# Nanobody substitutions against ribosomal protein uL29

The target is large ribosomal subunit protein uL29 from a Patescibacteria bacterium. The site lies on its helices and combines a cluster of arginines with nonpolar side chains and flanking charged residues.

Target sequence: MKLKEIRAKSVSDLQKLLAEKRETLRDIRFKVSQNQHKNYNELGVLKSDIAQILTVMKEMKLVDELSNKDSK

Starting nanobody: DVQLVESGGGLVQPGGSLRLSCAYSGSTSSIFAVDWYRQAPGKERELVAGIIKGSSKYADSTNYADSVKGRFTISRDSAKNTVYLQMNSLKPEDTAVYYCNAETFRRGELYDYWGQGTQVTVSS

A model of the two together, with the target as the first chain:
Amino acid sequence: MKLKEIRAKSVSDLQKLLAEKRETLRDIRFKVSQNQHKNYNELGVLKSDIAQILTVMKEMKLVDELSNKDSK
Amino acid sequence: DVQLVESGGGLVQPGGSLRLSCAYSGSTSSIFAVDWYRQAPGKERELVAGIIKGSSKYADSTNYADSVKGRFTISRDSAKNTVYLQMNSLKPEDTAVYYCNAETFRRGELYDYWGQGTQVTVSS
Repeated sequence: MKLKEIRAKSVSDLQKLLAEKRETLRDIRFKVSQNQHKNYNELGVLKSDIAQILTVMKEMKLVDELSNKDSK
Repeated sequence: DVQLVESGGGLVQPGGSLRLSCAYSGSTSSIFAVDWYRQAPGKERELVAGIIKGSSKYADSTNYADSVKGRFTISRDSAKNTVYLQMNSLKPEDTAVYYCNAETFRRGELYDYWGQGTQVTVSS
């Protein structure tokens, strides 16, 4: 998933997406430990997606703080 | 690192209520999510409820397994470094060891940590 796609989502959508990615990551971790999952690259992609989502959510907090200093 | 301690389990009759606590300590500022799982004898561990920490600008995000939706409520008290699972209308099918899991994100790395679990038994 590309960073610009993540930045285009609302906080509500990002929270839902994060929950979905976390569930998938937990399932894949279990299957990999049992040698039942053949696509090990999927694990790395999921971790990267989760990290980017968390980064964007932190940036949204910072942007809100900066926009508040413009007035009053 | 993060340490988790579950408490609040016990024996309760069907229809009763319990509140589980997951107290976390250590590097707690890196925790972005806490989940409750359960594992009944002979079954796989399953997600029960999860909470993703919000901020001053947006609320915590919660999710629930279909089997517990409407009966269980997950909540967080950041001042006490504790996540709760309020379990109402308990059924014998809810009997399991309940575990909390904390997921951390720091310096681009994801780690998760587990507690030791607390037993919940729903039996007449």

Structures and the effects of sequence changes were computed, not measured. Numbering is sequential along each chain rather than by an antibody scheme. Each round modified the running best, initially the starting nanobody, and was compared with it.

## Round 1: A33F

A33F, in CDR1, was disfavored by the calculation. Ala33 had only grazed the target's Arg22, and with phenylalanine no reliable binding pose emerged. The position may lack room for a ring.

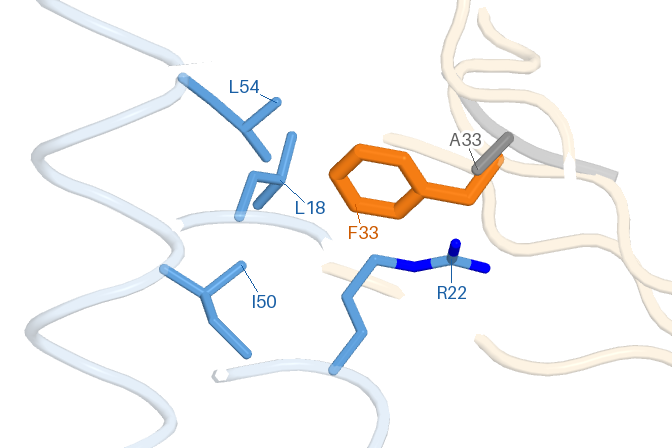
A33F overlaid on the earlier pose near target Leu18, Arg22 and Leu54, with the old side chain gray, the new one orange and target residues blue. Only one of the repeated predictions is pictured each time, with dashes for its possible hydrogen bonds; the text counts only contacts that most of the models share.

## Round 2: F32I

The calculation disfavored F32I, also in CDR1. Phe32 had rested against the target's Leu18, Arg22 and Leu54, whereas the variant could not be placed confidently. Branched isoleucine probably cannot cover that surface as a flat ring does.

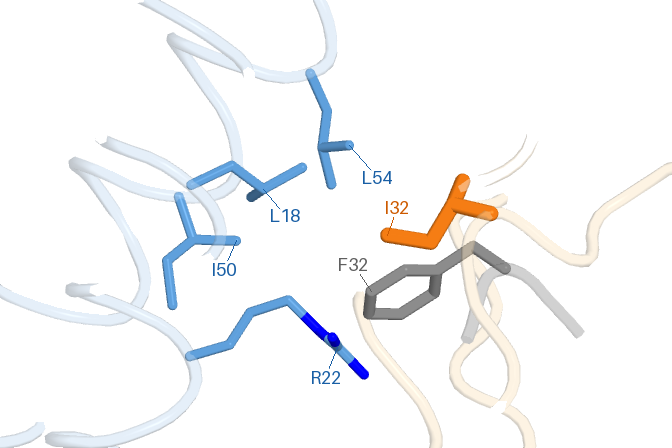
F32I near target Leu18, Arg22 and Leu54.

## Round 3: F32Y, F105L, L110R

F32Y with the CDR3 substitutions F105L and L110R was disfavored, and no dependable pose remained. Phe105 had covered the target's Ala51 and Leu54, and Leu110 its Lys47 and Ile50. Arginine might be repelled by that lysine, but the three effects cannot be separated.

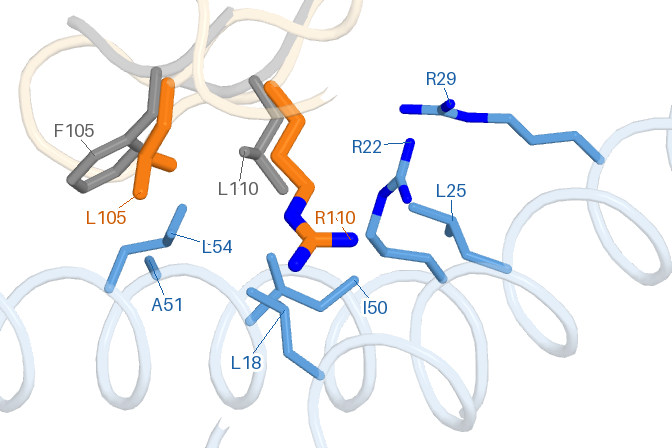
L110R and F105L overlaid on the earlier pose near target Ile50, Ala51 and Leu54.

## Round 4: K57R, E103D, D112S

The calculation also disfavored K57R in CDR2 with E103D and D112S in CDR3. Lys57 had lain against the target's Asp64. Glu103 had formed salt bridges with the target's Arg22 and Arg29, and Asp112 with Arg29. Shortening one acid and removing the other may explain why the pose became uncertain.

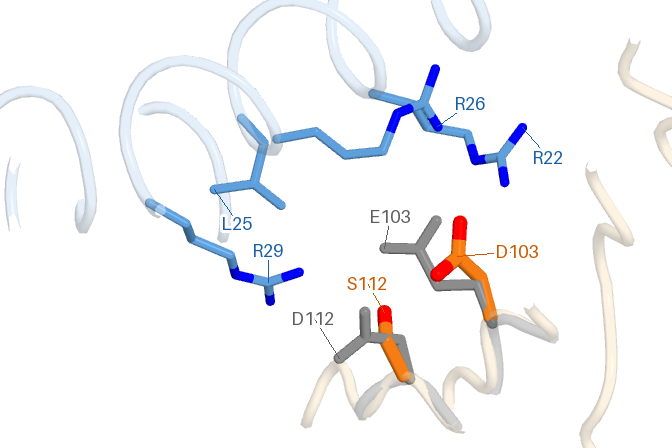
E103D and D112S overlaid on the earlier pose near target Arg22 and Arg29.

## Round 5: A33V, F105L, L110V

Together, A33V, F105L and L110V were disfavored and gave no convincing complex. They added bulk beside the target's Arg22 while shrinking two side chains that had covered its Ile50, Ala51 and Leu54. Either change could have spoiled the fit.

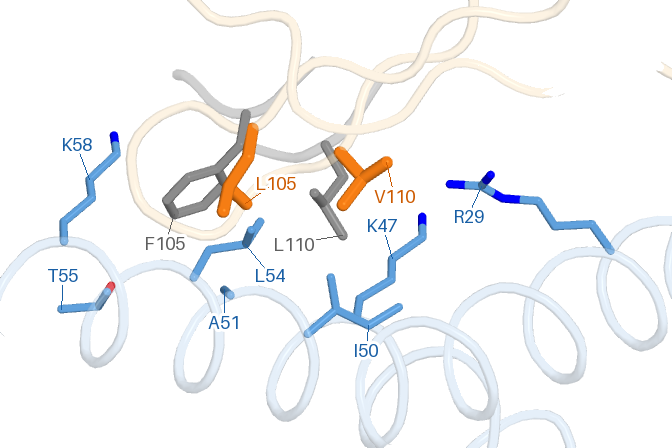
F105L and L110V overlaid on the earlier pose near target Ile50, Ala51 and Leu54.

## Round 6: L110E

L110E was disfavored by the calculation. Glutamate could in principle pair with the target's Lys47, but no trustworthy pose was found. Leucine's nonpolar contact with that lysine and Ile50 seems the better match.

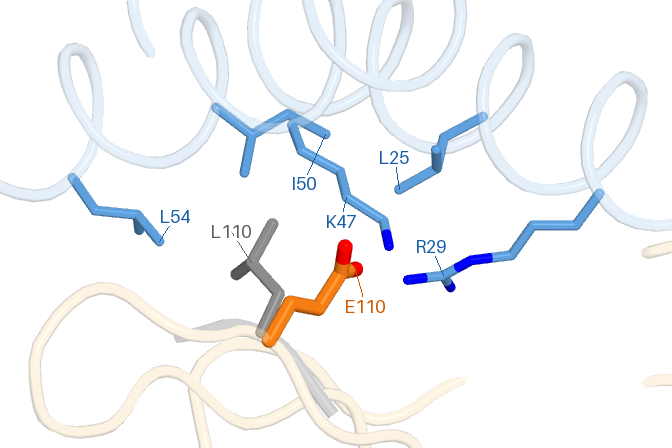
L110E overlaid on the earlier pose near target Lys47 and Ile50.

## Round 7: K57I

The calculation strongly favored K57I, which became the running best. Lys57 had touched only the target's Asp64, without a salt bridge. Isoleucine kept that contact and added Met60 and Lys61. It probably suits the methionine and the lysine's hydrocarbon stem, while removing a positive charge near a basic surface.

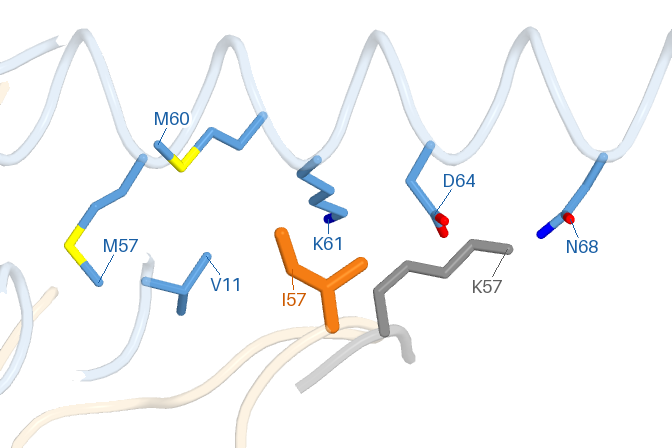
K57I near target Met60, Lys61 and Asp64.

## Round 8: F32Y, G50W

Pairing F32Y with G50W in CDR2 was strongly disfavored. Phe32 had contacted the target's Arg22 and Leu54, while Gly50 had no persistent target contact. The variant lacked a reliable pose, perhaps through crowding by tryptophan, though neither substitution was isolated.

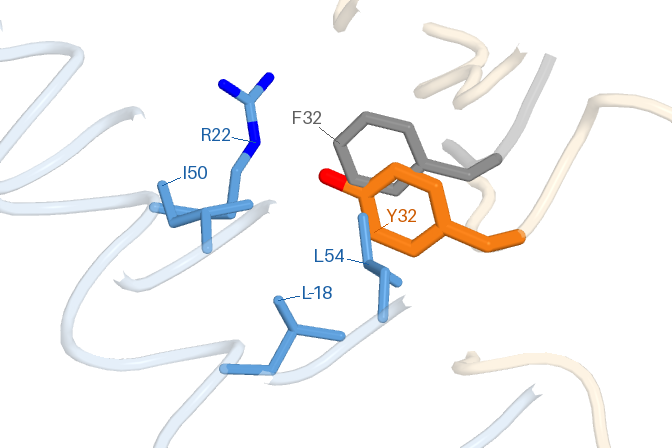
F32Y near target Arg22 and Leu54.

## Round 9: Y58P, D112E

Y58P in CDR2 plus D112E was heavily disfavored, leaving the placement unresolved. Tyr58 had spanned the target's Val11, Gln15 and Met57. Proline removes that ring and constrains the backbone, a plausible cause, although lengthening the acid that paired with the target's Arg29 could also matter.

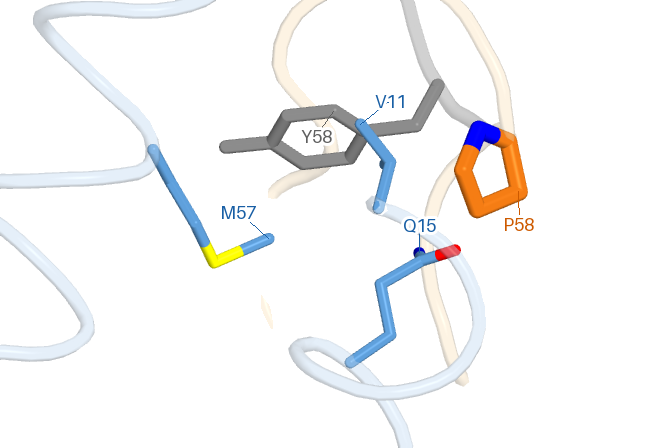
Y58P overlaid on the earlier pose near target Val11, Gln15 and Met57.

## Round 10: S56N, L110F

The calculation disfavored S56N in CDR2 with L110F. Asn56 lost serine's marginal contact with the target's Lys61, and Phe110 kept the target's Lys47 but exchanged Ile50 for Ala51.

The nanobody shifted, and its Asp35 traded a salt bridge to the target's Arg26 for one to Arg29. Its Phe32 and Asn63 gained contacts, while Ala33 and Ile52 lost some. The larger ring may have driven this rearrangement.

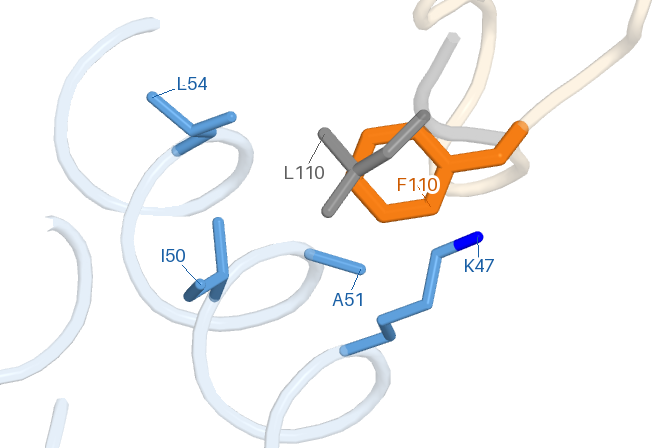
L110F near target Lys47, Ile50 and Ala51.

## Round 11: F32Y, I52V

F32Y with I52V in CDR2 was favored, and both were carried forward. Tyr32 still lay against the target's Arg22 and Leu54 and added a hydrogen bond to Arg22. The shorter Val52 kept that arginine but lost the target's Leu18 and Ala19, and the nanobody's Ala33 and Glu103 lost their Arg22 contact and salt bridge, respectively. The new hydrogen bond may have outweighed these losses.

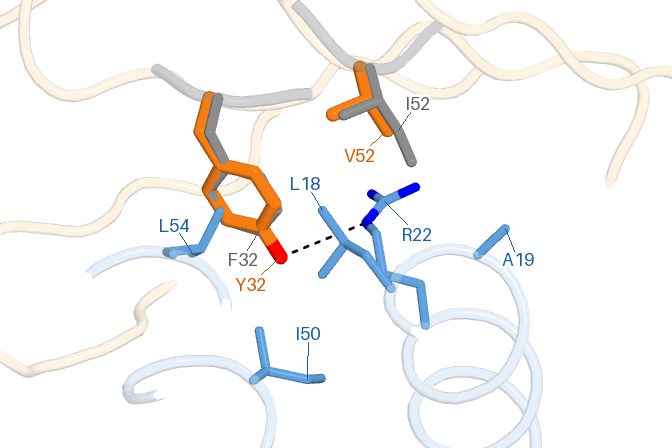
F32Y and I52V near target Leu18, Ala19, Arg22 and Leu54.

## Round 12: G50W, D112Q

The calculation strongly disfavored G50W with D112Q, yielding no credible pose. Tryptophan again added bulk where glycine had no lasting target contact, and glutamine removed the charge paired with the target's Arg29. Either could be responsible.

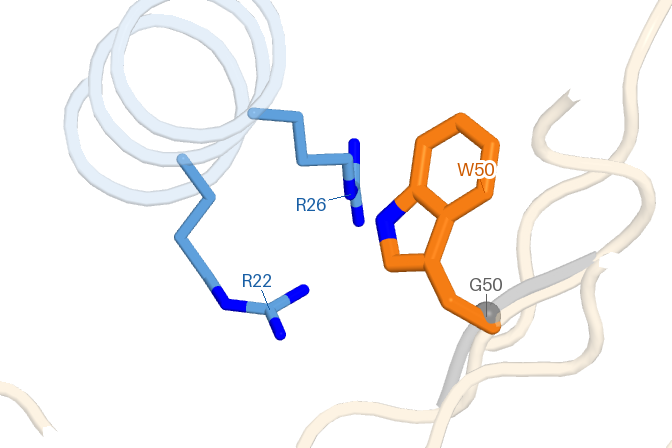
G50W overlaid on the earlier pose near target Arg22 and Arg26.

## Round 13: D112Q

Alone, D112Q was strongly disfavored too. Neutral glutamine cannot replace aspartate's salt bridge to the target's Arg29, which may be why the pose became unreliable in this background. Round 12 therefore said little about tryptophan itself.

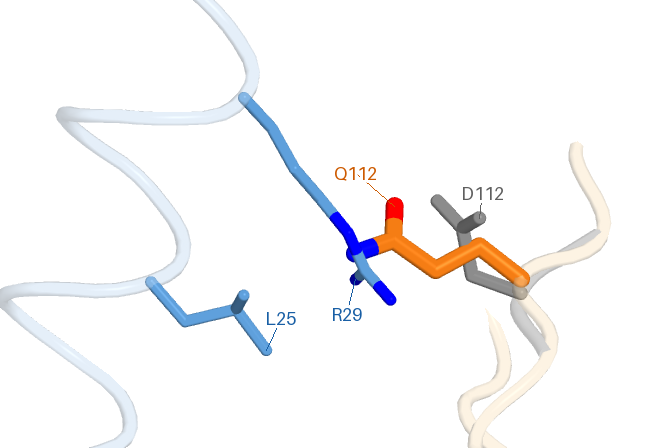
D112Q overlaid on the earlier pose near target Leu25 and Arg29.

## Round 14: V52I, R106E, D112Q

Combining V52I, R106E in CDR3 and D112Q was favored by the calculation, giving a new running best. Ile52 regained the target's Leu18 and Ala19, and the nanobody's Ala33 contact and Glu103 salt bridge with Arg22 returned. Gln112 lay against the target's Arg29 and hydrogen-bonded to it.

Position 106 had no stable target contact before or after, so contacts do not explain its role. Its new negative charge may suit this basic site and offset the lost aspartate. Given round 13, glutamine's effect evidently depended on the accompanying substitutions.

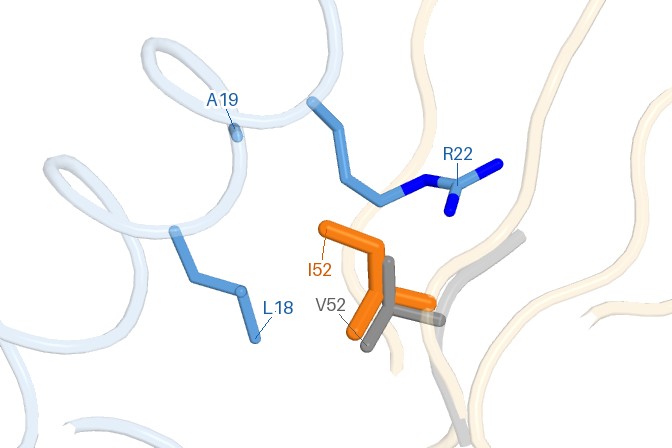
V52I near target Leu18, Ala19 and Arg22.

## Round 15: F105L

F105L by itself was strongly disfavored. Leucine still touched the target's Ala51 and Leu54, but the nanobody's Tyr32 lost its hydrogen bond to Arg22. The larger ring may both fill this patch and help position the tyrosine.

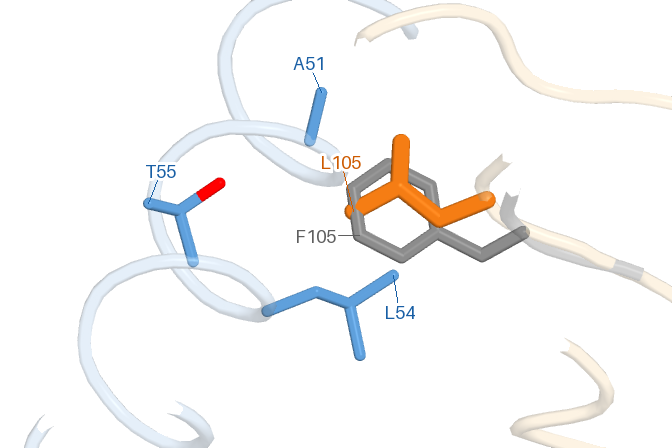
F105L near target Ala51 and Leu54.

## Round 16: Y32F, E103L, G108E

The calculation heavily disfavored Y32F and E103L with G108E in CDR3, and no secure pose survived. The set removed the hydroxyl bonded to the target's Arg22 and the acid bridging Arg22 and Arg29. It also put a charge where glycine had brushed the target's Ala51. The individual contributions are unknown.

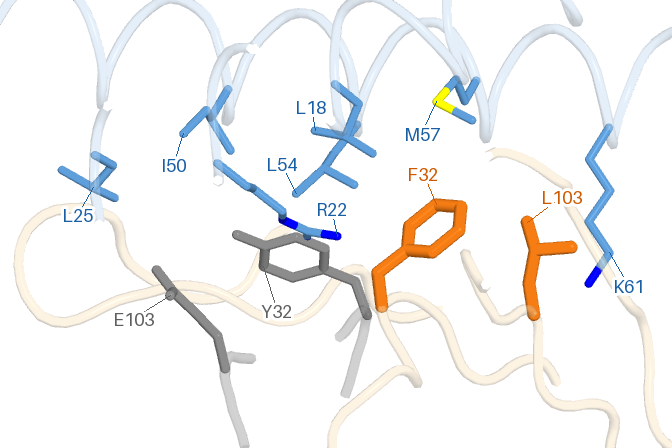
Y32F and E103L near target Arg22, Leu25 and Leu54.

## What the predictions favor

The best design overall came from round 14 and carried F32Y, K57I, R106E and D112Q. It was strongly favored over the start, though its predicted interface was only moderately confident.

Final sequence: DVQLVESGGGLVQPGGSLRLSCAYSGSTSSIYAVDWYRQAPGKERELVAGIIKGSSIYADSTNYADSVKGRFTISRDSAKNTVYLQMNSLKPEDTAVYYCNAETFERGELYQYWGQGTQVTVSS

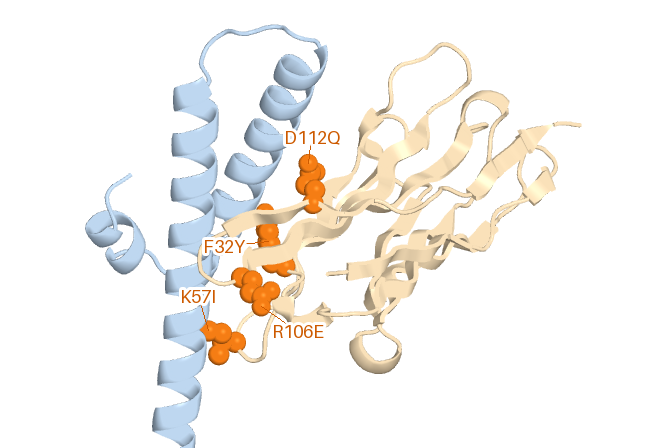
The final complex, with the target pale blue, the nanobody pale orange and side chains differing from the start as orange spheres.

The predictions favor acidic and hydrogen-bonding partners for the target's arginines. The nanobody's Asp35 paired with Arg22 and Arg26, Glu103 with Arg22 and Arg29, and Tyr32 with Arg22. Gln112 served Arg29, but was favored only alongside Ile52 and Glu106.

Around this center, they favor well-fitted hydrophobic side chains: Ile57 on the target's Met60 and Lys61, Ile52 on Leu18 and Ala19, Tyr58 on Val11 and Met57, Phe105 on Ala51 and Leu54, and Leu110 on Lys47 and Ile50.

In the nanobody, they argue against losing the rings at 32 or 105, a bulky ring at 33, glutamate at 110 and neutralizing 112 without other changes. Tryptophan at 50, proline at 58 and replacements of Glu103 appeared only in disfavored combinations, so those cautions are weaker.